# Side-chain swaps in a nanobody against a bacterial Aha1-like protein

The starting design was a 116-residue nanobody set against a bacterial protein, the Activator of Hsp90 ATPase homologue 1/2-like C-terminal domain-containing protein. All structures and binding effects here were model predictions, and experiments might show otherwise.

Target sequence: MDELKITTEFDVPPEQVYKAWLSSKLHSEMTGVACEISGKVGGKFRAGDGYIEGVTVELEPNRRIVQKWRSKDFPADAPDSTVEILLFPIDDDGCLFQLFHTGLPAGDGDDYLEGWEEHYLEPMREFFGEFEY

Starting design: EVQLVESGGGLVQAGGSLGLSCSASGLSVSRNGSGWYRQAPGKQREFVARILKYGEIEYADTVKGRFTISRDNAKNTVYLQMNSLKPEDTAVYYCSSVSGGMYLYWGQGTLVTVSS

Predicted complex (target, then binder):
Amino acid sequence: MDELKITTEFDVPPEQVYKAWLSSKLHSEMTGVACEISGKVGGKFRAGDGYIEGVTVELEPNRRIVQKWRSKDFPADAPDSTVEILLFPIDDDGCLFQLFHTGLPAGDGDDYLEGWEEHYLEPMREFFGEFEY
Amino acid sequence: EVQLVESGGGLVQAGGSLGLSCSASGLSVSRNGSGWYRQAPGKQREFVARILKYGEIEYADTVKGRFTISRDNAKNTVYLQMNSLKPEDTAVYYCSSVSGGMYLYWGQGTLVTVSS
Repeated sequence: MDELKITTEFDVPPEQVYKAWLSSKLHSEMTGVACEISGKVGGKFRAGDGYIEGVTVELEPNRRIVQKWRSKDFPADAPDSTVEILLFPIDDDGCLFQLFHTGLPAGDGDDYLEGWEEHYLEPMREFFGEFEY
Repeated sequence: EVQLVESGGGLVQAGGSLGLSCSASGLSVSRNGSGWYRQAPGKQREFVARILKYGEIEYADTVKGRFTISRDNAKNTVYLQMNSLKPEDTAVYYCSSVSGGMYLYWGQGTLVTVSS
């Protein structure tokens, strides 16, 4: 099993990040990948024509999201991984964002870390940064 | 920059064969899953074939036994051999490759027309 942790900041409040993560429309816009997301506990999500699939297992409004998460790149016998997102307000209008991805296939942690940085964090910084002022 | 460039499309008679190739740059096909999808006029894009990261191969039911996907890691290229072609196989064929286990890049597509 492998794992990773990401910590970064966005120039929008936690409420906007939480909403965007759980919205089919906003999640698709910020990542550039078509996503279908139910946005509720027990709700399923899919991205990239089902290349990514999972289910939301815990929600704490504007603060925490926990999702079971699986890529078609996982070995067939590997269990689903877990993504946990924590959001903390900073200053009047910012957000500290933490992402913990655990239960990844052994040896793959660095590949997924690069994927999160390139395909989520970089686009998210641009997406939320477009609305400064 | 990731680029995927398809080639090999064209006009072929029903029952014929055609080989497609997809040359990748900026992304290694040996470390990432790759596949072929197609889109016929007025229809949504549909899955055709893929080679997953660890080498497992999948085909859509409609092409099993007729199409073969392969890759050449030294040339960073993915292939689709299409045999026993039918008019229903007429579509724009798109190569795709995955980055970071989660993001699908797409080529521009190559048109395959199968005449009766």

Residues are numbered sequentially along each chain, not by an antibody scheme. In the binder's CDR3, M102 nestled among target I52, W69, G115, W116 and Y120. Binder V98 and L104 rested on target Y51, while binder S99, Y103 and Y105 gathered around the target's helical H119. Salt bridges joined binder R31 to target D111, binder K53 to target D108 and D111, and binder framework R45 to target D49.

Each trial altered the working design, meaning the best sequence up to that point.

## Trial 1: Y103R

With Y103R in CDR3, predicted binding dropped, and the swap was discarded. Arginine lay against target V33 and H119 just as tyrosine had. An aromatic ring may have suited that surface better, but the unchanged partners left the loss unexplained.

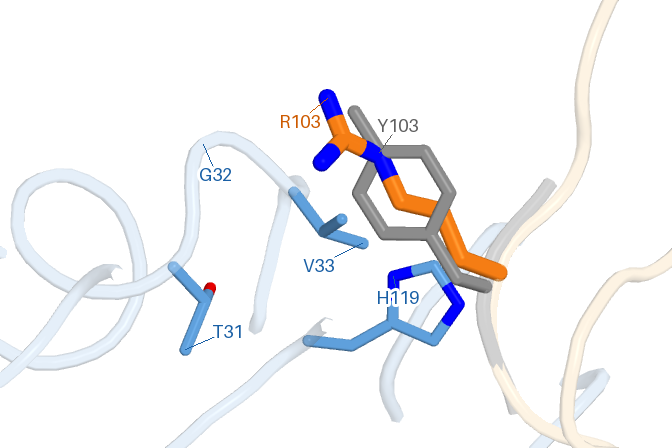
Y103R beside target V33 and H119, with the old side chain gray, the new one orange and target residues blue. In every panel, a dashed line is a polar contact in that particular model; the discussion ignores those that don't recur across predictions.

## Trial 2: K53R

After K53R in CDR2, the modelled binder held the target about as tightly as the working design did. Either side chain leaned on target D73 and formed salt bridges with target D108 and D111, so one positive group apparently stood in for the other. Lysine stayed.

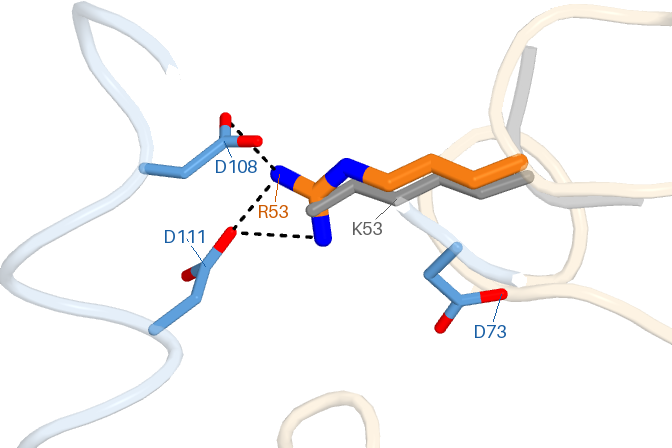
K53R among target D73, D108 and D111.

## Trial 3: G33K, V98A and L104Y

Once G33K, V98A and L104Y were in the sequence, computed affinity was far lower. Binder G33 had grazed target Y51 and D73, and binder V98 and L104 had covered that same tyrosine. The variant could not be placed reliably on the target, leaving no way to assign blame. None of the swaps was kept.

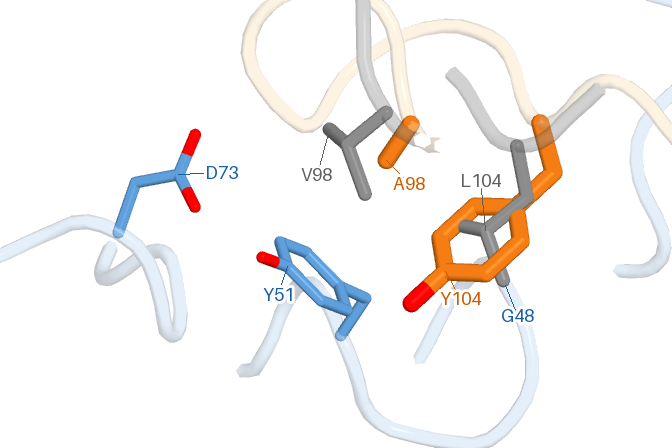
L104Y and V98A near target G48, Y51 and D73, with the variant laid onto the working design's pose.

## Trial 4: Y105R

Y105R left the predicted hold looser than the working design's and was dropped. Tyrosine had rested on target H119, whereas arginine paired with target E118. Binder S99 also lost its hydrogen bond and packing with target H119, and binder Y103 left target V33. The new salt bridge apparently did not repay those losses.

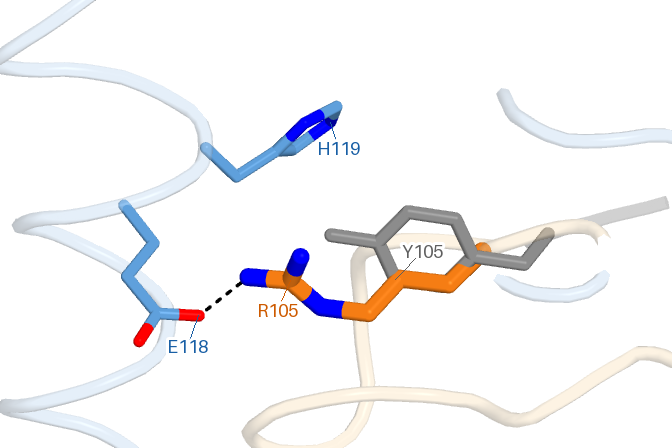
Y105R beside target E118 and H119.

## Trial 5: M102W

M102W made the nanobody a far weaker binder in the prediction, so methionine stayed. Its flexible chain had fitted among target I52, W69, G115, W116 and Y120, while the tryptophan variant found no dependable placement. A rigid double ring was probably too bulky for this hydrophobic pocket.

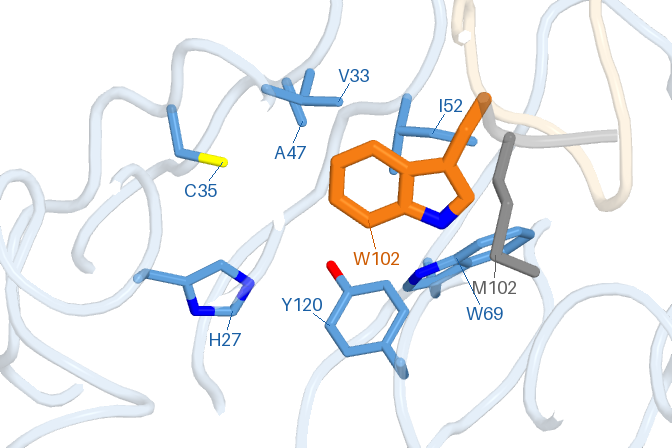
M102W with target V33, I52, W69 and Y120.

## Trial 6: G33M, Y103N and Y105E

For G33M, Y103N and Y105E together, the computed verdict on binding was steady, and the working design stood. Where glycine had hardly reached the target, binder M33 met target Y51 and K72 and made a backbone hydrogen bond to target D73. However, binder N103 kept target H119 but lost V33, and binder E105 only brushed that histidine. Binder K53 and Y54 also lost their bonds to target D111 and D108, respectively. Gains and losses may have cancelled.

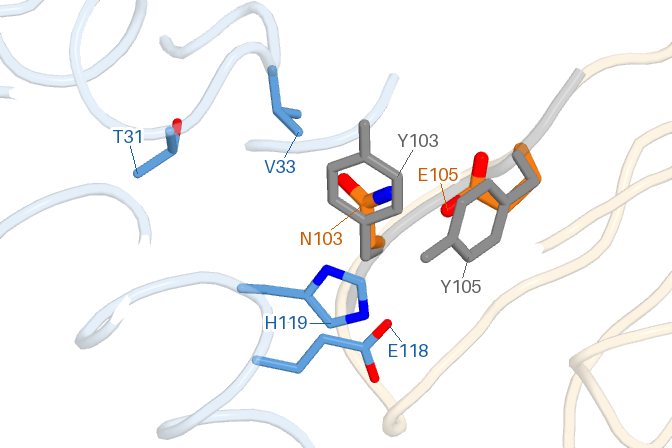
Y103N and Y105E near target V33, E118 and H119.

## Trial 7: M102I, L104F and Y105D

Given M102I, L104F and Y105D, predicted binding fell, and the set was discarded. Binder I102 remained in the pocket but exchanged target I52 and Y120 for Y112. Binder F104 spread from target Y51 onto V33 and G48, while binder D105 scarcely reached target H119. The framework gained contacts, but binder R31 and K53 lost their salt bridges to target D111. The whole nanobody may have shifted, though no single swap could be blamed.

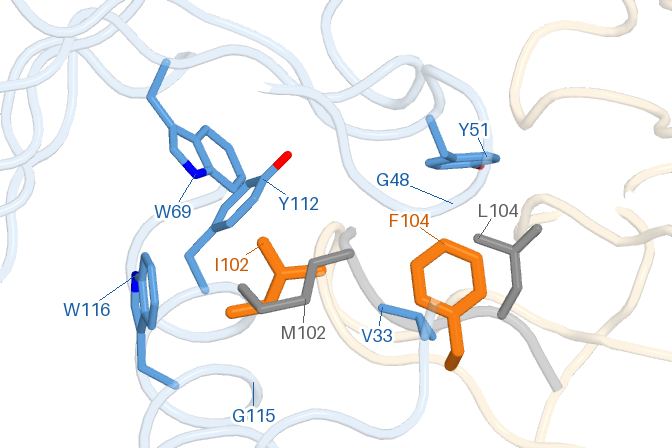
M102I and L104F with target V33, G48, Y51, W69, Y112 and W116.

## Trial 8: G33N

After G33N in CDR1, the binder was expected to hold on more loosely than the working design. Asparagine turned glycine's glancing approach to target D73 into a hydrogen bond, but binder K53 stopped resting on that aspartate and binder R50 left target K72. The new bond may have come at the expense of CDR2's fit. Glycine stayed.

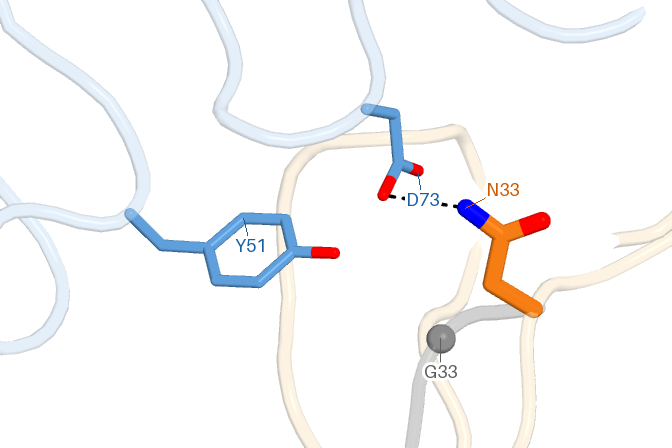
G33N beside target Y51 and D73.

## Trial 9: S99L

With S99L in the sequence, predicted affinity was essentially unchanged, and serine was retained. Serine had touched and hydrogen-bonded to target H119. Leucine bonded to it through the backbone and laid its side chain along target E114 and E118, apparently an even trade.

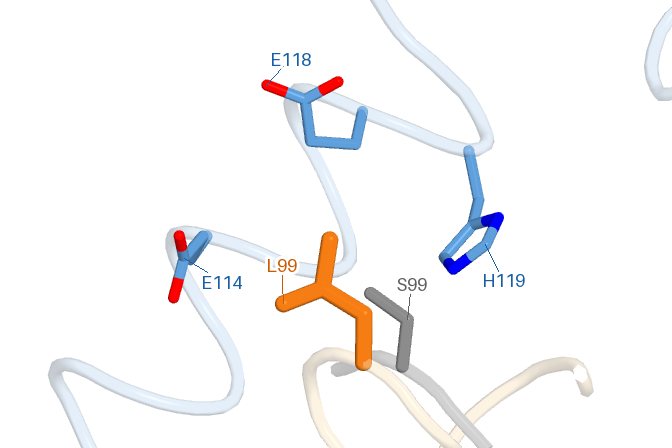
S99L alongside target E114, E118 and H119.

## Trial 10: L52N, G100N and Y103R

L52N, G100N and Y103R left the modelled hold tighter, and this variant became the working design. Binder L52 had simply leaned on target K72, whereas N52 hydrogen-bonded to its backbone and rested on target D73. Binder N100 reached further than glycine, bonding to the backbone of target D111 and touching target G115. Binder E56 also engaged target P75 and A76.

Binder R103 kept tyrosine's partners, target V33 and H119. Since that swap had hurt on its own, the asparagines were the likelier source of the gain, although neither was introduced alone.

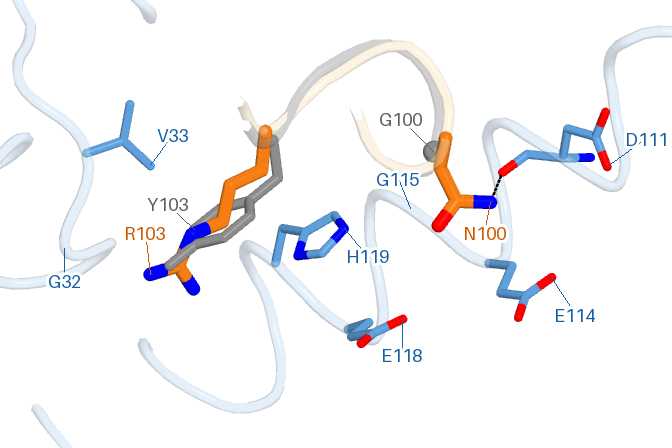
G100N and Y103R with target V33, D111, G115 and H119.

## Trial 11: G101A

G101A left the nanobody a much weaker predicted binder and was rejected. Glycine's backbone hydrogen bond to target S71 gave way to contact between alanine and target Y112. Backbone hydrogen bonds linking binder K53 with target D73 and binder N100 with target D111 also disappeared. Even a methyl group seemed enough to unseat this stretch of CDR3.

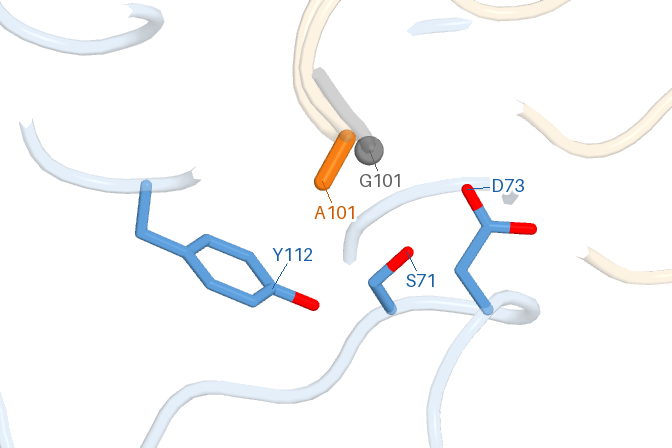
G101A near target S71, D73 and Y112.

## Trial 12: K53R

For K53R in the current working design, the predicted verdict was improved binding, and the swap was kept. Arginine preserved lysine's contacts, including salt bridges to target D108 and D111, and added a salt bridge to target D73. Binder N100 gained a hydrogen bond to target H119. The same swap had been neutral in trial 2, so the swaps adopted since may have positioned arginine's broad charged group to span the acidic cluster.

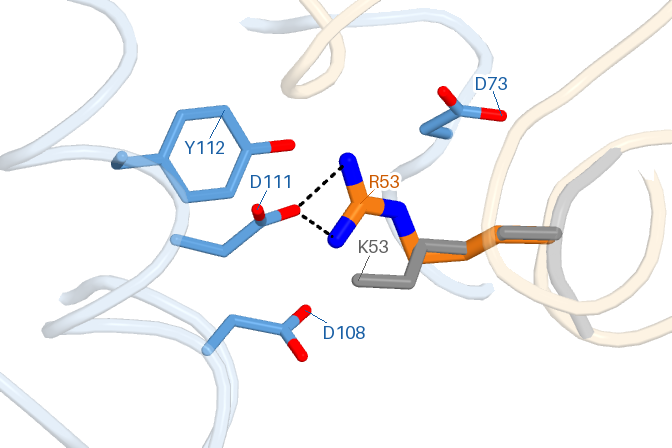
K53R with target D73, D108, D111 and Y112.

## Trial 13: L104P

With L104P, computed binding rose, and proline joined the working design. Leucine had lain against target G48 and Y51, while proline lay against target V33 and G48. This modest shift did not clearly explain the gain. Proline restricts the backbone and may have steadied CDR3 in its bound shape.

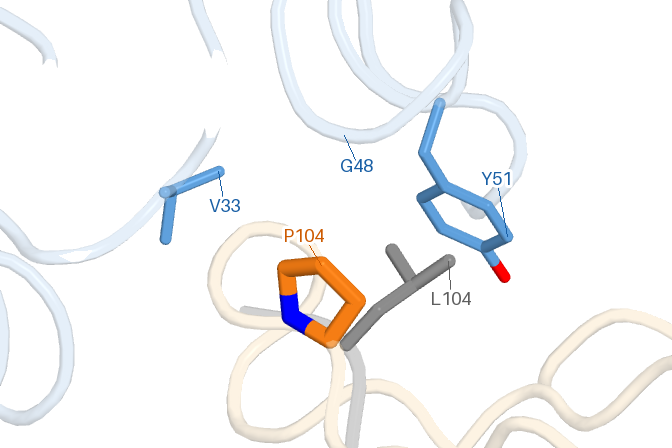
L104P beside target V33, G48 and Y51.

## Trial 14: N52S, R53K and R103Y

After N52S, R53K and R103Y, the modelled binder held on far more loosely than the working design, which was retained. Binder S52 had no lasting contact to replace asparagine's grip on target K72 and D73. Binder K53 kept target D108 and D111 but let go of D73. Binder Y103 touched more of the target than arginine had and hydrogen-bonded to target Y120, yet this apparently could not offset the losses in CDR2.

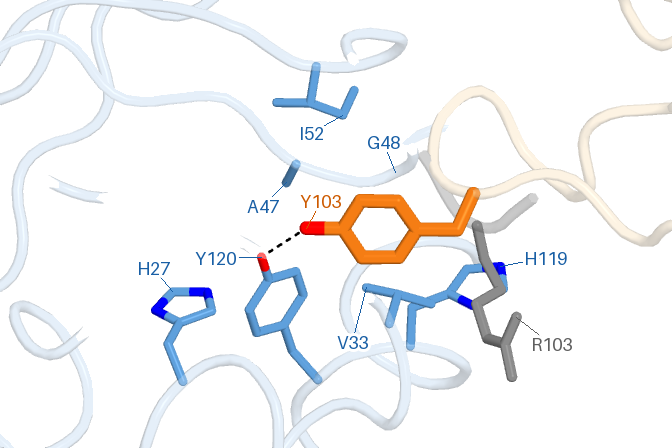
R103Y among target V33, A47, I52, H119 and Y120.

## Trial 15: N100F

Once N100F was in place, expected affinity was much lower, so asparagine stayed. Phenylalanine lay along target D111, E114 and G115, but its ring could not reproduce the amide's hydrogen bonds to target D111 and H119. Binder R53 also lost its salt bridge to target D73. Polar bonding seemed to matter more here than hydrophobic bulk.

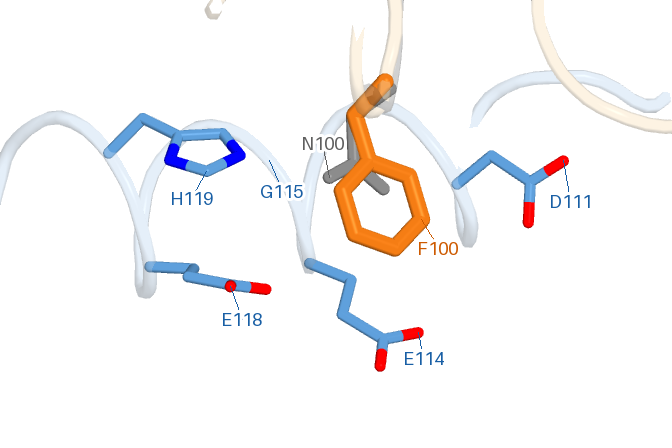
N100F against target D111, E114, G115 and H119.

## Trial 16: Y54R, N100P and M102F

Y54R, N100P and M102F left the predicted hold far looser than the working design's and were discarded. Binder Y54 had hydrogen-bonded to target D108, binder N100 to target D111 and H119, and binder M102 had filled the hydrophobic pocket. No trustworthy bound arrangement emerged for the variant, so the swaps' separate effects remained unknown.

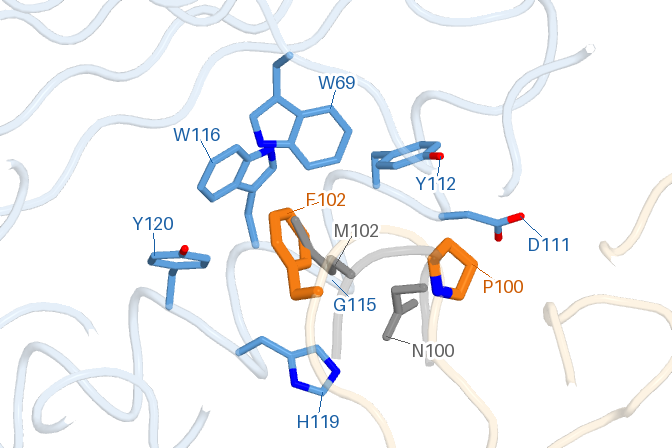
M102F and N100P with target W69, D111, W116, H119 and Y120.

## The final design

The best design was the one reached in trial 13, carrying L52N, K53R, G100N, Y103R and L104P. It was predicted to bind far better than the start, through a confidently modelled interface.

Final sequence: EVQLVESGGGLVQAGGSLGLSCSASGLSVSRNGSGWYRQAPGKQREFVARINRYGEIEYADTVKGRFTISRDNAKNTVYLQMNSLKPEDTAVYYCSSVSNGMRPYWGQGTLVTVSS

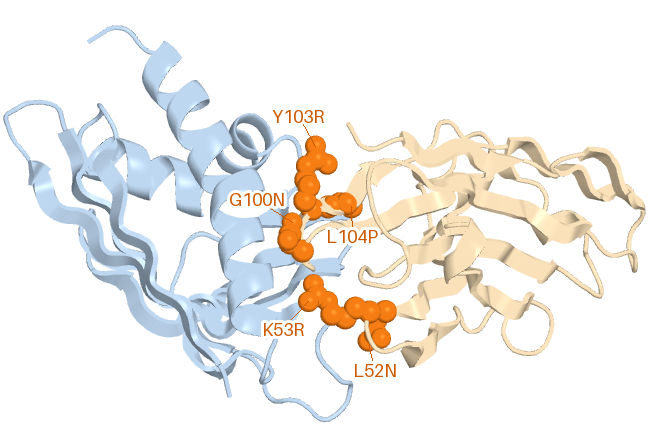
The whole final complex, with the target pale blue, the binder pale orange and side chains that differ from the start as orange spheres.

## What this target wanted from a binder

The predictions favored a flexible hydrophobic anchor flanked by well-placed polar groups. In CDR3, that meant methionine at binder 102 against target W69, W116 and Y120, glycine at binder 101 beside target S71, and asparagine at binder 100 bonding to target D111 and H119. Proline was preferred to leucine at binder 104.

In CDR2, they favored asparagine at binder 52 on the backbone of target K72, together with arginine at binder 53 among target D73, D108 and D111. Binder 99 accepted serine or leucine. The preference at binder 103 stayed unsettled, since arginine lost alone and advanced only in company.

The swaps to avoid, by these predictions, were M102W, G101A, N100F, G33N and Y105R. A new hydrogen bond or salt bridge was no assurance of a gain when existing contacts were lost along with it.